Fitting a nanobody to a GIY-YIG nuclease

A site that mixes exposed tryptophans and aliphatic side chains with arginine and lysine poses a double problem: a binder has to cover the greasy surface without stranding the charges away from water or a polar partner. The target here, a GIY-YIG nuclease from Alphaproteobacteria (possibly a single domain of it), presented such a site to a nanobody. All structures and binding outcomes described here were computed, not measured.

Target sequence: MSGGWVYIMTNRPDGTLYIGVTADLARRAFQHREPVGEGFTKRYGLRMLIWAEWHDSILLAIQREKTINHWRRSWKVALIVKNNPTWANLYGSLNI

Starting nanobody: QVQLVQSGGGLVQAGGSLRLSCAASVRISDLLAMGWYRQAPGKQRELVADIASNGGIDYADSGKGRFTISRDNAKNTVYLQMNRLKPEDTAVYYCHALLVTPGQDEAWGQGTQVTVSS

Predicted structure:
Amino acid sequence: MSGGWVYIMTNRPDGTLYIGVTADLARRAFQHREPVGEGFTKRYGLRMLIWAEWHDSILLAIQREKTINHWRRSWKVALIVKNNPTWANLYGSLNI
Amino acid sequence: QVQLVQSGGGLVQAGGSLRLSCAASVRISDLLAMGWYRQAPGKQRELVADIASNGGIDYADSGKGRFTISRDNAKNTVYLQMNRLKPEDTAVYYCHALLVTPGQDEAWGQGTQVTVSS
């Protein structure tokens, strides 16, 4: 059973949050950063990868993503800052 | 397993105050959030107040301005200070904790009755 990533994108520290799930984090994070395909459609895009969590099963990753999506914002922010207090963009640290 | 032990409920007249306490069996800095919910008879359990590990606080509108959530990491305890209590605040109050680790559940305290007489 293939695994998956649960991840969070934002536009700035403490900004708008997008939670997603993917089997290929590097490719999916790249797609979120591409302005060309969407132009200005998402009001300057959610291009910072600020949190990611690996799951050995894609079904578990999907369940986790659904759970986190229903959380209050304060819980999402607390999850992020626990391991990424500076809201650093993690995209540059991906093993591409 | 995280256990939450509550204290501080009871009977109070309208306009009075109570402080609820909730002690965790683990360091509360290891939890993602702690908070308080309440359930009146025949109603769904509803949020009262929540404090996340980074210090972020949420209050439900019903108690905003009257209720204050706080924590004491050294005592592994979260508090709910309830002032200017009203009869509609009568409910069973539950302490809640959200765990960080995937696949783990929330933890709930045993509940404490708060009764506000007119």

Numbering runs sequentially along each chain and follows no antibody scheme. In the starting model, the nanobody's A33, D50, H96 and L98 surrounded target W75, on a helix, while CDR3 reached across to target H55 and R64. Each trial made one change to the best nanobody design so far.

Trial 1 made L32W in CDR1, where the leucine lay against target W71, A78 and L79. The variant ranked far worse than the start, and no reliable bound structure emerged. The indole was probably too large for the space that leucine filled.

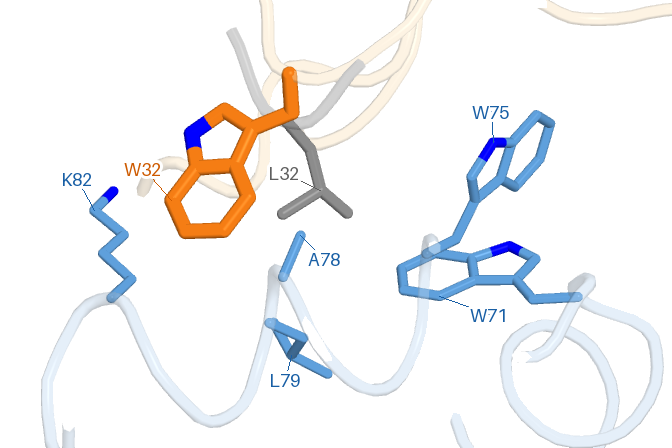
L32W beside target W71, W75, A78, L79 and K82, with the old side chain gray, the new one orange and target residues blue. Here and below, any dashes link polar atoms that lie close in one sampled model; only those that persist from model to model count as bonds in the text.

Trial 2 tested D105P at a CDR3 aspartate that had no lasting contact with the target. The change was predicted to be beneficial and was carried forward. Proline made no lasting contact either, so the contacts did not explain the gain. It may have restrained the loop or removed an unhelpful charge.

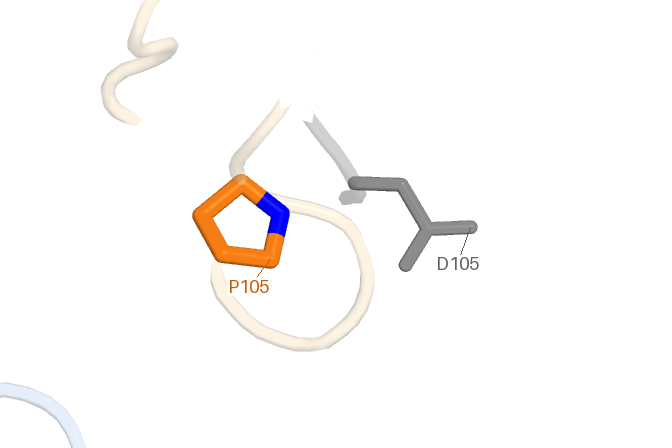
D105P, with no target residue near enough to be drawn.

In trial 3, P102V replaced a CDR3 proline that rested on target H55 and R64. This design was expected to be a far weaker binder, and it could not be placed on the target with confidence. Valine branches close to the backbone, which may have crowded the site or distorted the loop.

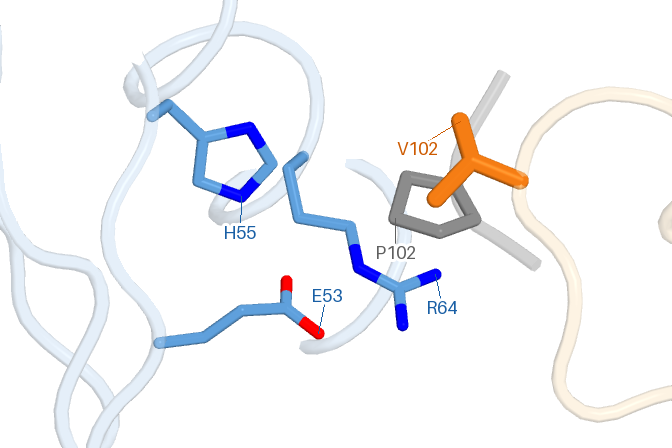
P102V near target E53, H55 and R64.

Trial 4 returned with L32H to the leucine that touched target W71, A78 and L79. It ranked far worse and gave no trustworthy binding orientation. Histidine is smaller and more polar than tryptophan, but both are flat and rigid, so this hydrophobic patch seemed to favor leucine's aliphatic shape.

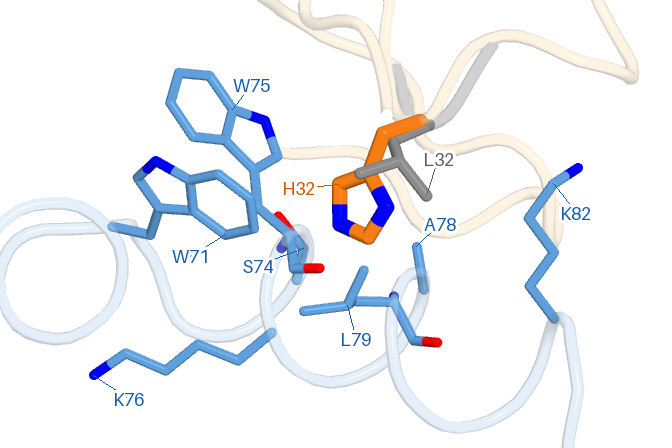
L32H laid onto the earlier design's pose, among target residues including W71, W75, A78 and L79.

Trial 5 made D30N in CDR1, where the aspartate only grazed target K82. The variant was predicted to bind worse. Asparagine grazed the lysine in the same way, so the likely cost was the lost negative charge, which can attract a lysine without close contact.

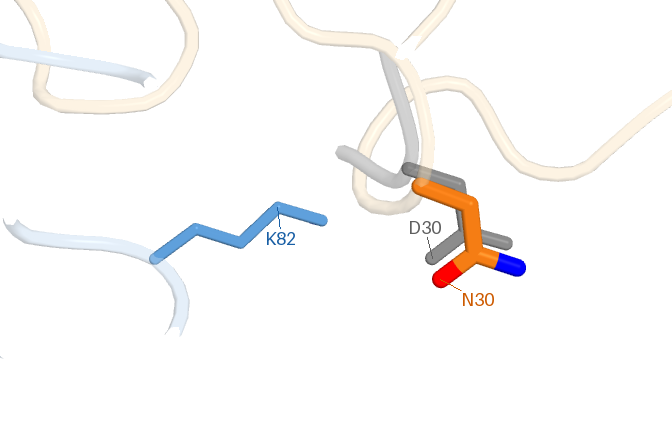
D30N beside target K82.

Trial 6 introduced V100P in CDR3. The valine leaned on target K82 and made a backbone hydrogen bond to target R64. The new design ranked better, and V100P joined D105P in the best design so far. Proline kept both interactions, suggesting that its ring held the backbone in a shape already suited to the site.

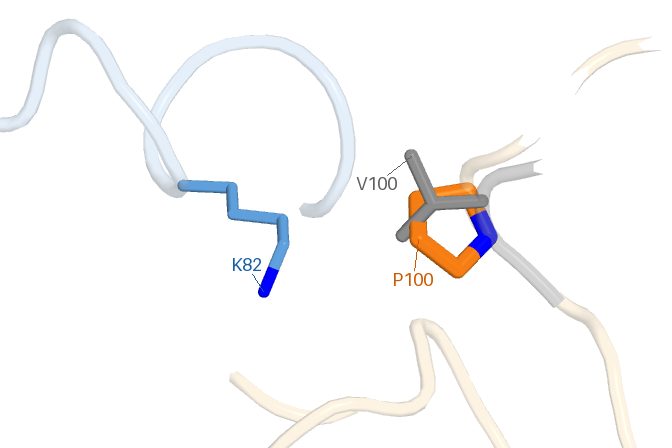
V100P beside target K82.

Trial 7 tested N54P in CDR2. The asparagine had begun against target A78 and V81, but by now only brushed V77 and V81. This variant was expected to be a stronger binder, and the change was kept. Proline settled against A78 and V81, and the nanobody's D30 gained a backbone hydrogen bond to target K82. A nonpolar ring plausibly matched this hydrophobic stretch of helix better than an amide did.

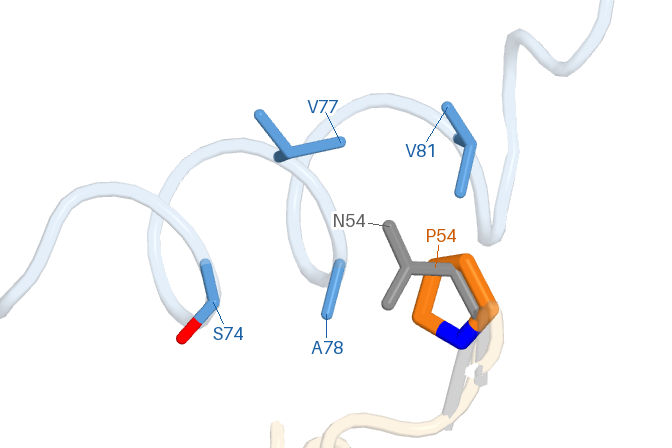
N54P near target S74, V77, A78 and V81.

In trial 8, A52T enlarged a CDR2 alanine that sat against target S74. The change was predicted to be neutral and was not adopted. Threonine still touched S74, while the nanobody's L32 gained contact with target K82 and its A33 lost contact with target W75. These shifts may have offset each other.

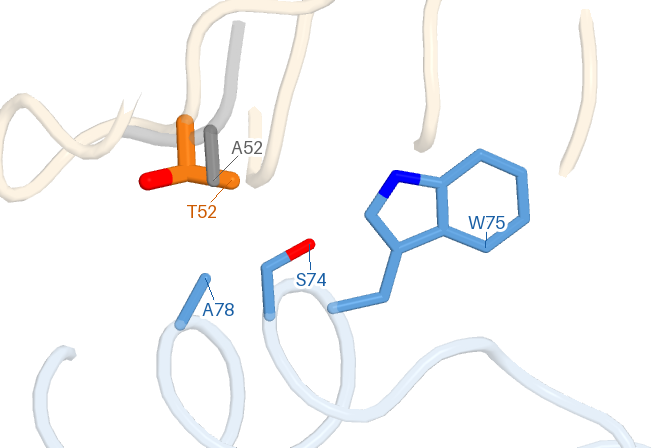
A52T near target S74, W75 and A78.

Trial 9 made T101S at a CDR3 threonine that hardly reached target R64. The ranking stayed about the same, so threonine remained. Serine's contact was equally marginal, and the missing methyl group had apparently contributed little.

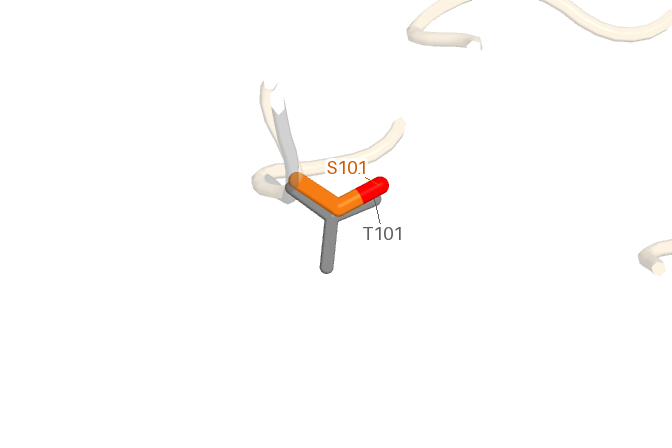
T101S, with no target residue within drawing distance.

Trial 10, L98G, removed a CDR3 side chain that pressed on target W71 and W75. The design was predicted to bind far worse. Glycine retained only a faint touch on W75, and a new salt bridge from the nanobody's D50 to target R72 did not compensate. Uncovering the tryptophans was the likely penalty, perhaps compounded by a looser backbone.

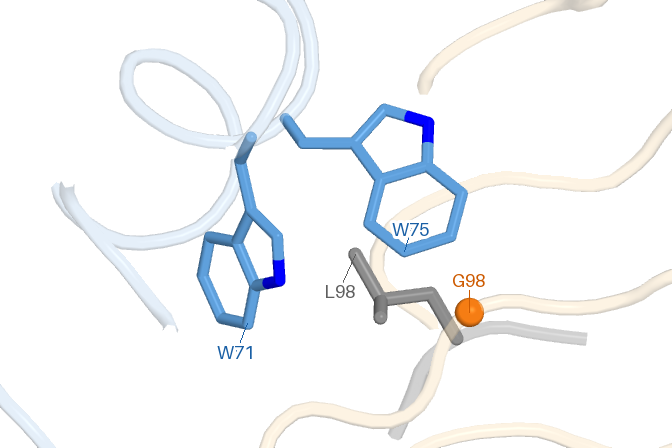
L98G beside target W71 and W75.

Trial 11 tested I28L at a CDR1 position with no persistent target contact. It ranked about level with the best design so far and was set aside. Leucine also stayed off the target, while the backbone hydrogen bond to target K82 passed from the nanobody's D30 to its S29, seemingly an even trade.

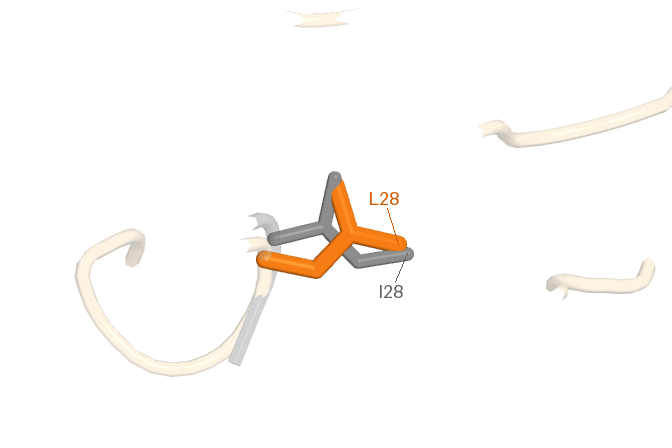
I28L, with no target residue close enough to show.

In trial 12, T101G stripped the side chain from the threonine that skimmed target R64. The predicted effect was neutral, and the change was not retained. Glycine skimmed R64 too. Together with the serine result, this suggested that the side chain here mattered little.

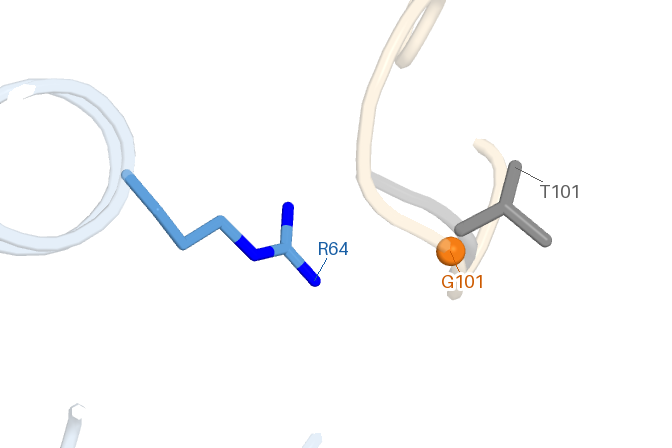
T101G near target R64.

Trial 13 made D58H in CDR2. At this stage the aspartate formed a salt bridge with target R72 and a hydrogen bond to target S74. The change was predicted to be deleterious. Histidine lay against R72 and hydrogen-bonded to it, but the S74 bond was gone, and the nanobody's D50 exchanged its hydrogen bond to target W75 for a salt bridge with R72. A largely neutral ring was probably a poor substitute for a carboxylate that served both arginine and serine.

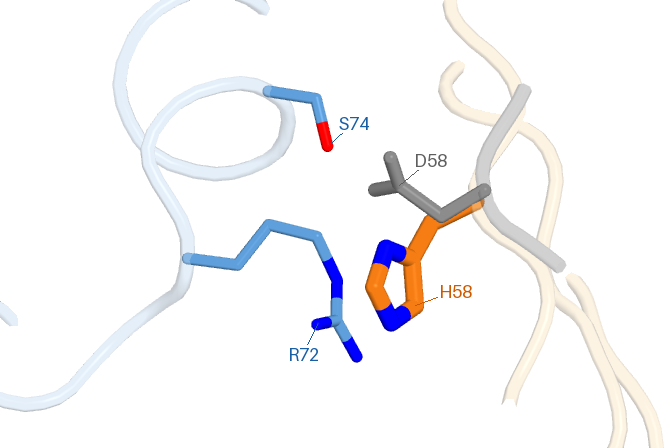
D58H beside target R72 and S74.

Trial 14 applied D58G to the same aspartate, the partner of target R72 and S74. This design ranked far worse. Glycine held no steady contact, although the nanobody's D50 again paired with R72. Histidine had at least kept a link to the arginine, which may explain its milder penalty.

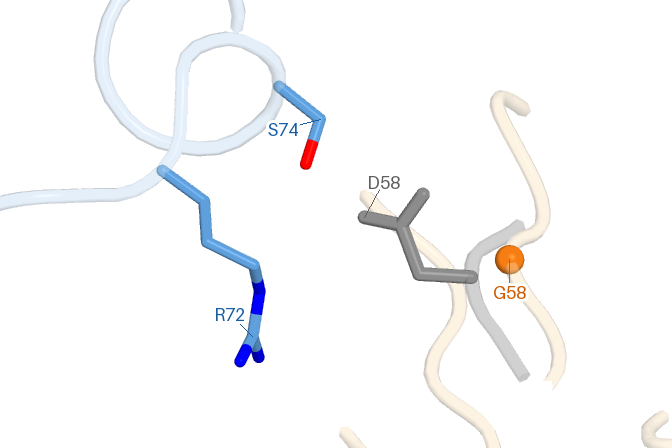
D58G beside target R72 and S74.

Trial 15, D50E, lengthened the CDR2 aspartate that both touched and hydrogen-bonded to target W75. The variant was expected to be a weaker binder. Glutamate kept those interactions and added a salt bridge with target R72, and the nanobody's L32, P105 and E106 newly met target K82, W71 and W75, respectively. However, its A33 came away from target W75, A52 from S74, and P54 from A78. The longer side chain may have shifted the nanobody, costing more in close fit than the new contacts returned.

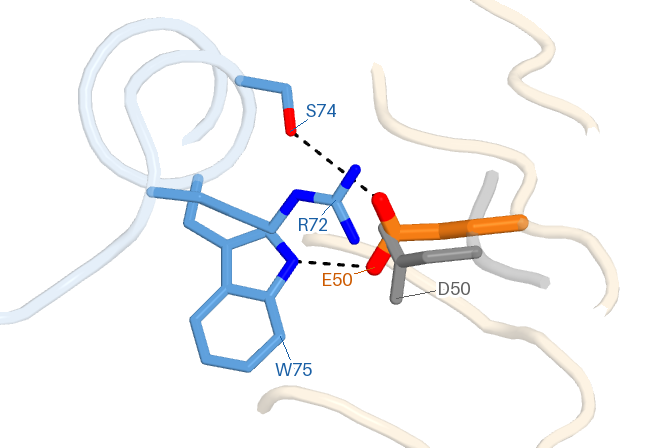
D50E near target R72, S74 and W75.

Trial 16 tested P102A at the proline lying against target H55 and R64. It ranked about the same, and proline stayed. Alanine kept contact with R64 but not H55, while the nanobody's T101 gained a backbone hydrogen bond to R64. Since the ring was dispensable here, valine's earlier penalty more likely came from its branched bulk.

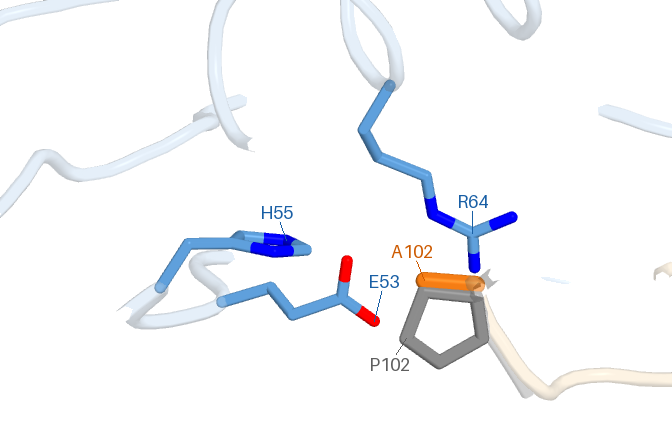
P102A near target E53, H55 and R64.

The best design overall carried N54P/V100P/D105P. It ranked far better than the start, and its interface was predicted with confidence.

Final nanobody: QVQLVQSGGGLVQAGGSLRLSCAASVRISDLLAMGWYRQAPGKQRELVADIASPGGIDYADSGKGRFTISRDNAKNTVYLQMNRLKPEDTAVYYCHALLPTPGQPEAWGQGTQVTVSS

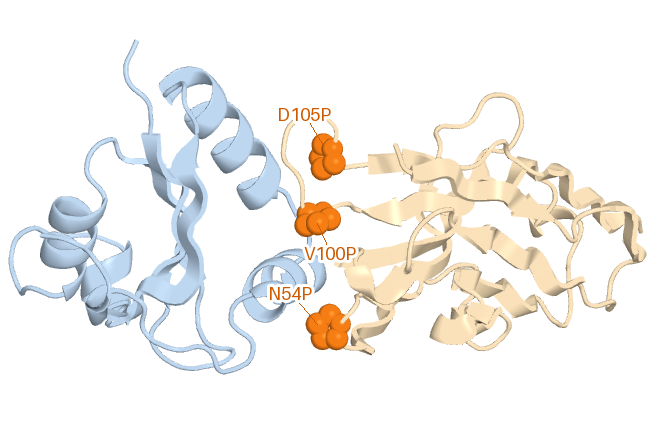
The final complex, with the target pale blue, the nanobody pale orange and the side chains changed by N54P/V100P/D105P as orange spheres.

For this target, the predictions favored aliphatic cover for the hydrophobic center: nanobody L32 against target W71, A78 and L79, and L98 against W71 and W75. Nanobody A33 and H96 also lined W75, though neither was varied. Short acidic side chains were preferred alongside, with nanobody D50 at target W75, D58 at R72 and S74, and D30 near K82. Proline was favored at nanobody position 54, against target A78 and V81, and at 100 and 105, where it may have steadied CDR3. Position 102 accepted proline or alanine, and positions 28, 52 and 101 tolerated the changes tried without benefit.

The predictions argued against aromatic rings at nanobody position 32, valine at 102, glycine at 98, loss of the aspartate at 30 or 58, and a longer acid at 50. They also gave no reason to pursue a salt bridge from position 50 to target R72 at the expense of existing contacts, since every variant that gained one ranked worse or far worse.